Designing a Minibinder for an Archaeal Gins51 Domain

A tryptophan stands out on this helical site, with tyrosines and glutamates nearby and a stretch of leucines and lysines beyond. It belongs to our target, a Gins51 C-terminal domain-containing protein from Candidatus Bathyarchaeota. All structures and binding effects here are computed predictions, not experimental results.

Target sequence: MYTKLYNAWQNEEEHEEIQSLPENFYQEVASYLKKLTTEIKSLDGKSLKAKLKNQELKNIQLLLQTLIQKRFQKIVETLFKRNATINQANLTREEKVLYNQLKQVKEKLDSLVTRVLEGTVPEYSLEKEPKNVILRFLQETPALVGVDLKTYGPFKAEDIVSIPLGNIESLIKRGIVKKVNI

Starting binder, 64 residues: MTIEEKEEILEEAFEAYQSLVERMEEEGNITGFSFEAQHFLNELFQILLDMEDDIEEMAEEEEQ

In silico complex, binder last:
């Protein structure tokens, strides 16, 4: 196990691209650490063998931490700096979950950028000029103010009117009106 | 070479390794050292593990 983990660490440090690891690699390391800890408890703590195995435990913990952090750095760099994807066959089970979560974060960031850039478009577009909408009122409704600042209504159930009313989606959602499409 | 002689060499080599690790930790974290220095430490420790495995194999052969 030590040689396997060390070779994985060395290979990861020597290459810019994320290297391939078995899907269960971290599970195998975790299992070995548990076995190693149990074995140490059964040994004379002053023996050379116990001292070497304690050092192995420390060295494995350091290699594992460094390997995981390095691979995470590469995943982040690939997604955010290179705007590329990773072949998931190269990732462990745990890293696949992490990678998919990071992809979702990146999608939200890209959406934020798009939304901000759209906000730099002038808000006074002619598409926003008030237009009459044809509405059917489903209930008795008090007078409303149109986008032209004129008062319309009051209305009765089943009234059909053409009025320059803004923000009608709230009224539709509340069940007060239905939009009549012609 | 006898099992006891190999064990003495291994113990001396491991003590030298530990002294190096302690000095590197005093000057900074081991991860703060160059890749080449960390690689050298890992190569040294692999040699120590291989020596222990050899000793253990020799002891098993003598029990048979």
């Amino acid at each position: 196990m030590y040689t396997k983990l060390y070779n994985a660490w060395q290979n990861e440090e020597e290459h810019e691209e994320i290297q391939s690891l078995p899907e269960n690699f971290y599970q195998e390391v975790a299992s070995y650490l548990k076995k190693l800890t149990t074995e140490i408890k059964s040994l004379d703590g002053k023996s050379l063998k116990a001292k070497l195995k304690n050092q192995e435990l420390k060295n494995i913990q350091l290699l594992l931490q460094t390997l995981i952090q390095k691979r995470f750095q590469k995943i982040v760099e690939t997604l955010f700096k290179r705007n590329a994807t990773i072949n998931q066959a190269n990732l462990t089970r745990e890293e696949k979950v992490l990678y998919n979560q990071l992809k979702q974060v990146k999608e939200k960031l890209d959406s934020l950028v798009t939304r901000v850039l759209e906000g730099t478009v002038p808000e006074y577009s002619l598409e926003k000029e008030p237009k009459n909408v044809i509405l059917r009122f489903l209930q008795e409704t008090p007078a409303l103010v149109g986008v032209d600042l004129k008062t319309y209504g009051p209305f009765k159930a089943e009234d059909i009117v053409s009025i320059p009313l803004g923000n009608i989606e709230s009224l539709i959602k509340r069940g007060i009106v239905k939009k009549v499409n012609i | 070479m006898t099992i006891e002689e190999k064990e003495e060499i291994l113990e001396e080599a491991f003590e030298a390794y530990q002294s190096l690790v302690e000095r590197m930790e005093e000057e900074g974290n081991i991860t703060g050292f160059s890749f080449e220095a960390q690689h050298f430490l890992n190569e040294l420790f692999q040699i120590l593990l291989d020596m222990e495995d050899d000793i253990e194999e020799m002891a098993e052969e003598e029990e048979q």

The binder presents two helices and their connecting loop. Substitutions are always in the binder, and each variant is made from and compared with the running best.

1. What do S19->A, F35->Y and E52->L do, when S19 has no lasting target contact, F35 lies against target W9, Q10, E13 and E14, and E52 meets target L52? The variant ranks better and becomes the running best. Y35 hydrogen-bonds to target E14, binder L52 touches target K49 and L52, and A19 stays uninvolved. A hydroxyl beside an acid and a leucine beside a leucine may both help.

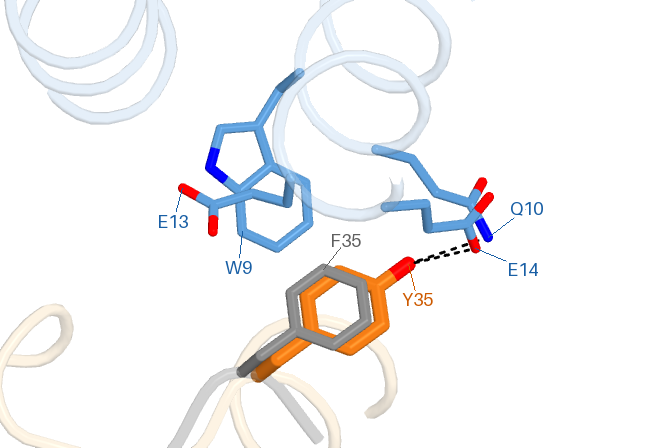
F35->Y near target W9, Q10, E13 and E14, with the old side chain gray, the new one orange and target residues blue. Here and below, any dashes link polar atoms that lie close in one sampled model; some don't hold up in repeat predictions, and the text doesn't count them.

2. How about F14->W, E43->D, F45->W and E56->R? F14 rests on target K51, L52 and Q55, E43 hydrogen-bonds to target Y6, F45 covers target Y2, Q55 and E56, and binder E56 pairs with target K49. The combination is predicted to be severely damaging. No reliable binding arrangement emerges, so crowding by the tryptophans and repulsion between R56 and target K49 are only conjectures.

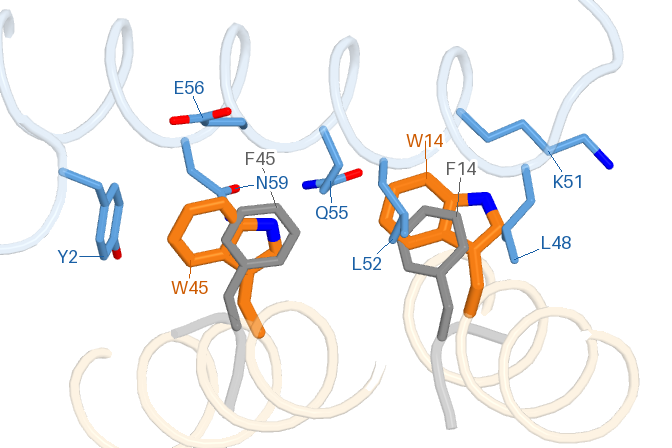
F45->W and F14->W with target Y2, K51, L52, Q55 and E56.

3. What follows from E11->A, F45->S and Q46->I, where E11 touches target L48, F45 spans the patch beside target Y2, and Q46 hydrogen-bonds to target T3? This variant ranks far worse. A11 and I46 lose contact, and S45 merely grazes target L52. Removing the ring probably costs packing that nothing here replaces.

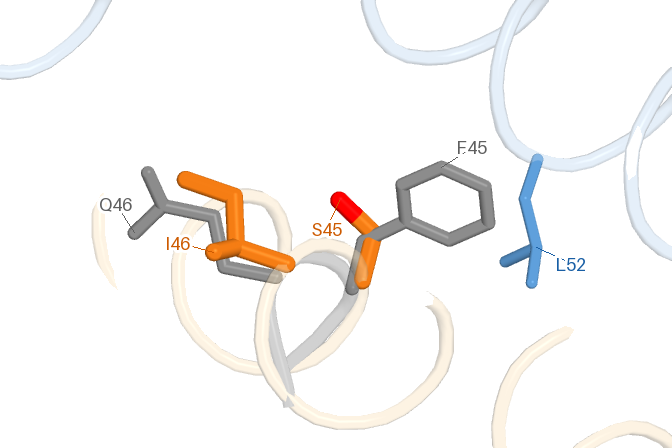
F45->S and Q46->I near target L52, with the old binder laid onto the new pose.

4. Consider G28->A and N42->H: what happens when a loop glycine with no target partner changes along with an asparagine that hydrogen-bonds to target Y2 and touches Y6? The pair is predicted to be strongly damaging. H42 now leans on target Y2 and bonds to target E56, while binder I30 loses target L62 and binder Q46 loses target T3. A28 finds no partner but might strain the loop, so histidine cannot be singled out.

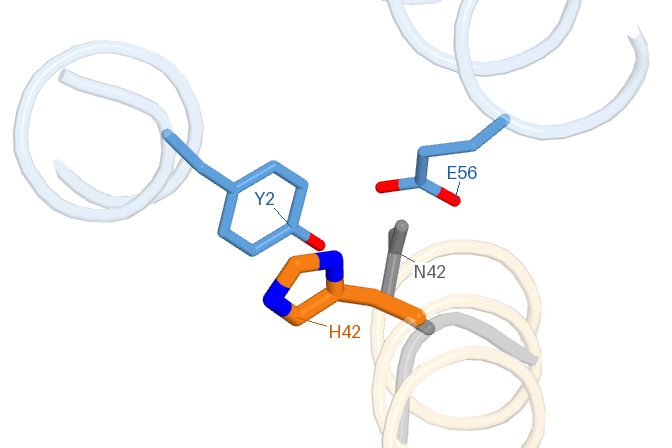
N42->H with target Y2 and E56, the old binder laid onto the new pose.

5. Next come F14->V, Y35->Q, H39->I and F45->S. What becomes of an interface where F14 and F45 flank target Q55, Y35 lies on target W9, and H39 hydrogen-bonds to target Y6? It ranks far worse, and the binder cannot be placed with confidence. Losing so much aromatic surface at once is a plausible cause.

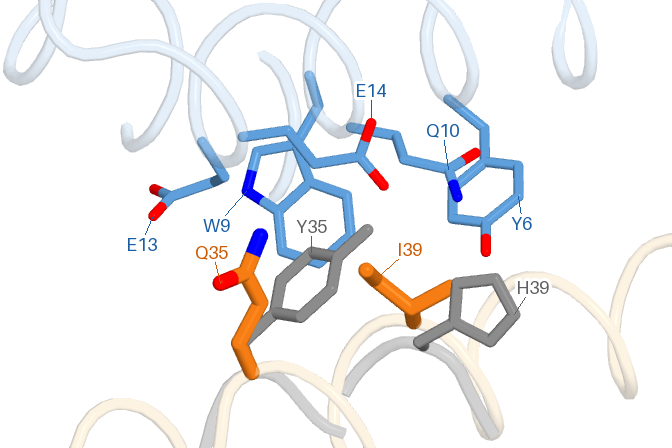
Y35->Q and H39->I near target Y6, W9 and E14, with the variant laid onto the earlier pose.

6. H39 and E43 both hydrogen-bond to target Y6, so what do H39->K and E43->R bring? They are predicted to be advantageous and enter the running best. K39 lies along target W9 and forms a salt bridge with E14, while R43 touches Y6. Binder N42 gains target L63 and F45 gains target L52, though the I30 contact and the Q46 hydrogen bond go. Positive charge probably suits this acidic end of the site.

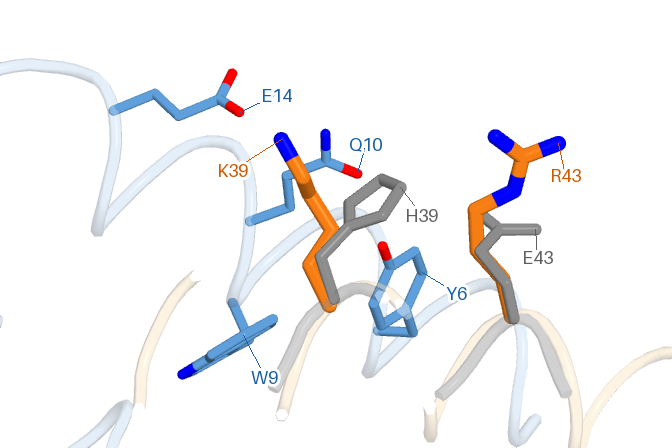
H39->K and E43->R with target Y6, W9, Q10 and E14.

7. Where do F14->V, K39->E, N42->H and E56->D lead? F14 sits against target L52, K39 pairs with target E14, N42 bonds to target Y2, and binder E56 pairs with target K49. The ranking is far worse, with no trustworthy pose. E39 could repel target E14, and valine may leave a gap, but the causes cannot be separated.

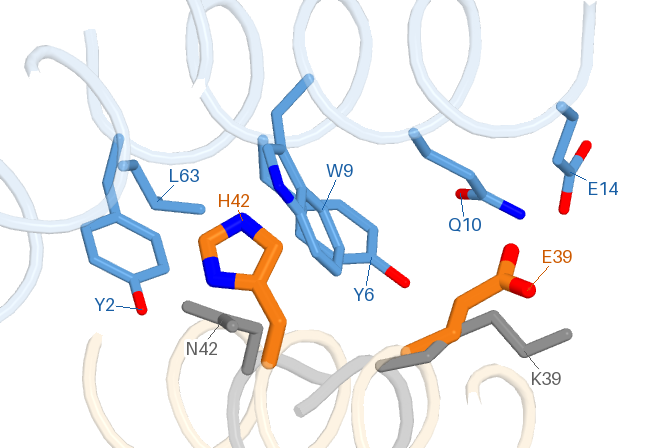
N42->H and K39->E near target Y2, Y6, W9 and E14, with the variant laid onto the earlier pose.

8. What about Q46->M and L49->N, with Q46 now against target Y2 and Y6, and L49 against target Y2 and E56? They are predicted to be tolerated, ranking about level, and are not kept. M46 adds target T3, whereas N49 only brushes target Y2, L52 and E56. A small gain may offset a small loss.

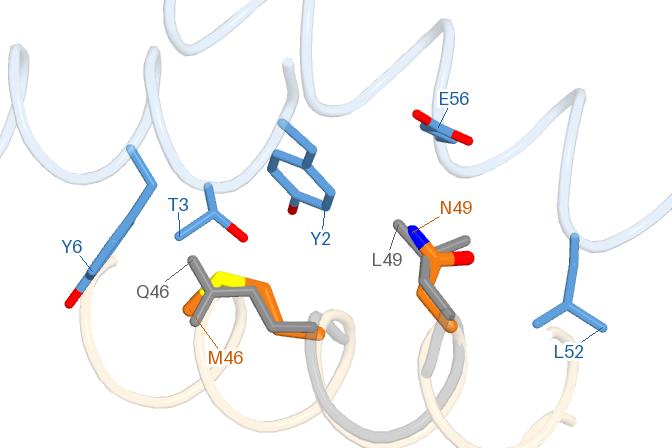
Q46->M and L49->N with target Y2, T3, Y6, L52 and E56.

9. How does the binder respond to E11->A, Y35->F and F45->G, given that E11 touches target L48, Y35 bonds to target E14, and F45 covers target Y2, L52, Q55 and E56? The prediction is heavy damage. The pose changes: F35 moves to target Y6, W9, L63 and T66, A11 loses contact, and G45 scarcely reaches target L52. Glycine removes packing and may also loosen the helix.

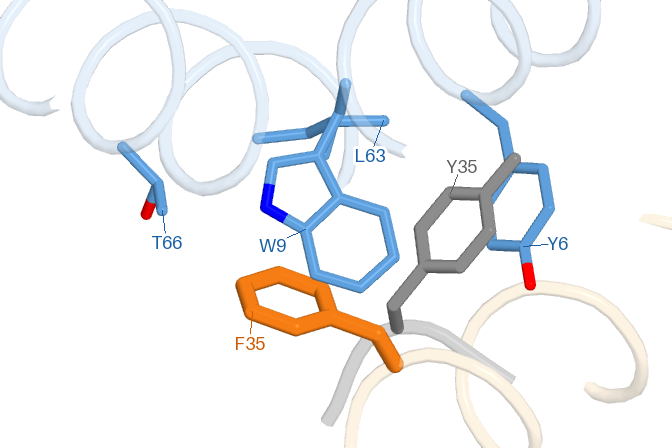
Y35->F with target Y6, W9, L63 and T66, the old binder laid onto the new pose.

10. Now take Y35->H, N42->Y, R43->V and L52->W. What happens at positions that respectively meet target E14, Y2, Y6 and L52? The variant ranks far worse. H35 lacks the bond to target E14, V43 leaves the interface, and Y42 bonds to target T3 instead of Y2. W52 adds target L48, but binder L10 and Q46 lose contacts, suggesting that the bulkier rings disturb their neighbors.

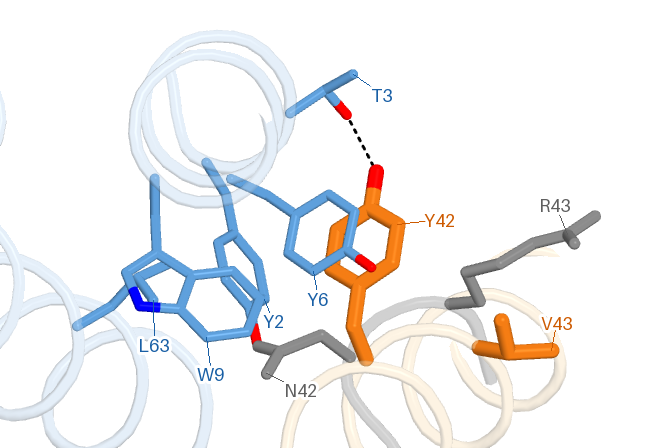
N42->Y and R43->V with target Y2, T3, Y6, W9 and L63.

11. What of L10->M, F45->M, Q46->F and L49->N, when L10 touches target L48 and L52 and the other three surround target Y2? This set ranks worse. M10 loses target L52, M45 loses target E56, and N49 gives up target Y2 while hydrogen-bonding to target E56. F46 adds target T3, but this and gains elsewhere apparently fail to compensate.

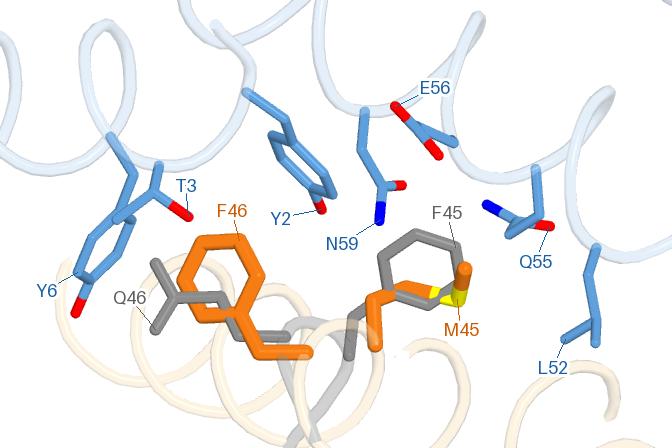
F45->M and Q46->F with target Y2, T3, Y6, L52 and Q55.

12. How do F14->Y, Y17->A, R43->P and Q46->D fare? F14 and Y17 share target Q55, Y17 hydrogen-bonds to target N59, and R43 and Q46 touch target Y6. They are predicted to be very damaging, leaving the docking uncertain. Alanine cannot make the tyrosine's bond, and proline may kink the second helix.

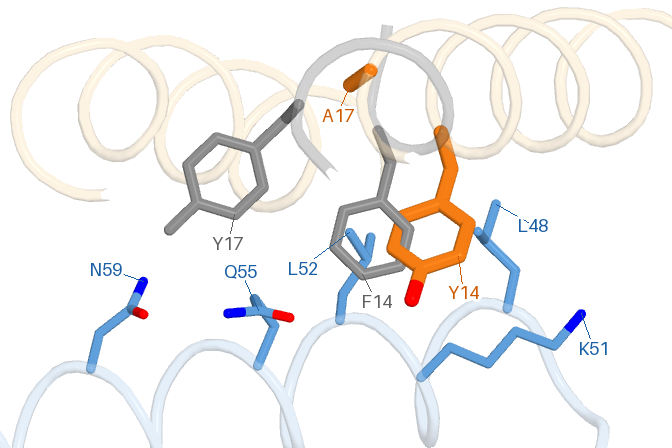
F14->Y and Y17->A with target K51, L52, Q55 and N59.

13. And E11->A, E12->R, N42->H and Q46->I? E11 touches target L48, E12 has no partner, N42 meets target Y2, Y6 and L63, and Q46 touches target Y2 and Y6. The variant ranks better and takes over as the running best. A11 and I46 keep their positions' contacts, R12 stays uninvolved, and H42 preserves the bond to target Y2 while adding W9. Binder Y35 bonds to the backbone of target Q10, which binder K39 now touches too. Histidine may fit well among these aromatics, but three of these substitutions appeared in poorer variants, so context evidently matters.

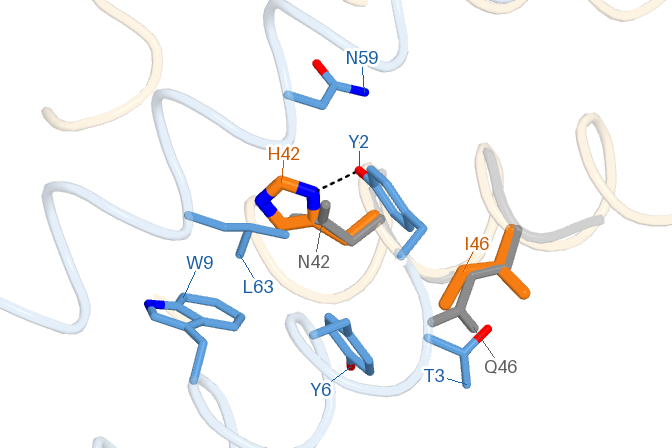
N42->H and Q46->I with target Y2, Y6, W9 and L63.

14. What results from E7->F, Y35->F, F45->E and I46->Q, where E7 skims target L48, Y35 bonds to target Q10 and E14, and F45 and I46 flank target Y2? Severe damage is predicted, and no dependable complex forms in the model. F35 lacks the bonding hydroxyl, and E45 would put an acid near target E56; either could contribute.

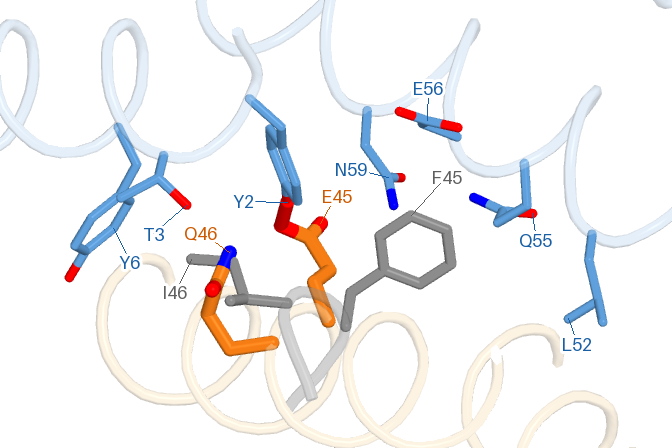
F45->E and I46->Q with target Y2, Y6, L52, Q55 and E56.

15. Suppose we make F40->E, F45->S and M58->Y: what happens, given that only F45, on target Y2, L52, Q55 and E56, has steady contacts? The changes are predicted to be tolerated, ranking about the same, and are not adopted. S45 touches target Y2 and hydrogen-bonds to N59, while E40 and Y58 remain uninvolved. Binder H42 gains packing with target Y2 and N59, and F14 with target L48, perhaps supplying compensation that earlier serine variants lacked.

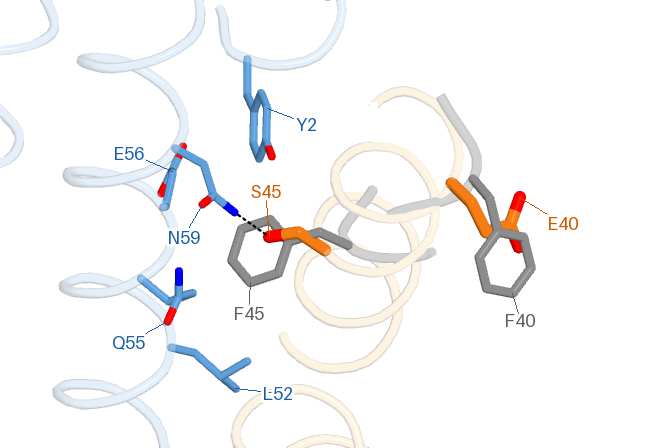
F45->S and F40->E with target Y2, L52, Q55, E56 and N59.

16. What comes of T31->G and L44->I, when loop residue T31 touches target L62 and L44 has no partner? The ranking is essentially unchanged, and the running best stays. Neither new residue holds a target contact, suggesting that the one lost contributes little.

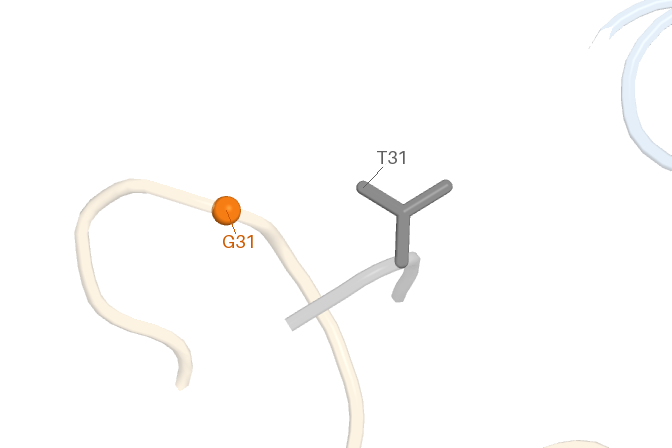
T31->G, with the old binder laid onto the new pose and no target residue close enough to draw.

The overall best is variant 13, which carries the substitutions of variants 1 and 6 as well. It ranks far better than the start and has a confidently predicted interface.

Final sequence: MTIEEKEEILARAFEAYQALVERMEEEGNITGFSYEAQKFLHRLFIILLDMLDDIEEMAEEEEQ

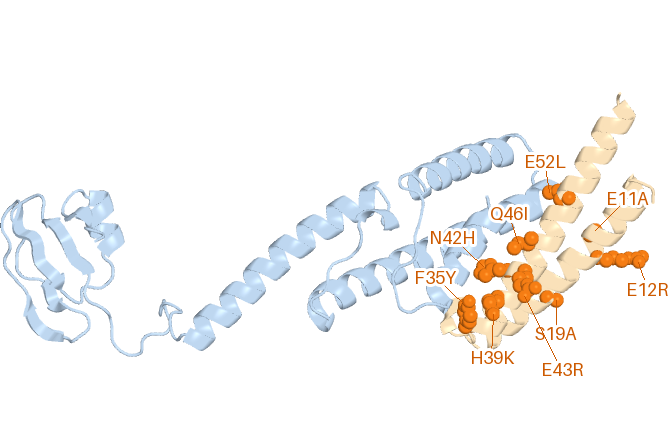
The final complex, with the target pale blue, the binder pale orange and side chains that differ from the start as orange spheres.

What does this target want? Since substitutions came in groups, each preference is an inference. Around target W9 and E14, the predictions favor a hydrogen-bonding aromatic at binder position 35 and a positive side chain at 39. Around target Y2 and Y6, they favor H42, R43 and I46 together, although histidine depends on its surroundings. Toward target L48, L52 and Q55, they favor hydrophobic L10, F14, F45 and L52 on the binder, with Y17 bonding to target N59 and binder E56 pairing with target K49. Binder T31 looks dispensable, and F45 can give way to serine in at least one setting. The predictions discourage stripping several aromatics at once, crowding the interface with larger rings, placing like charges opposite target E14, E56 or K49, and putting proline or glycine in the second helix.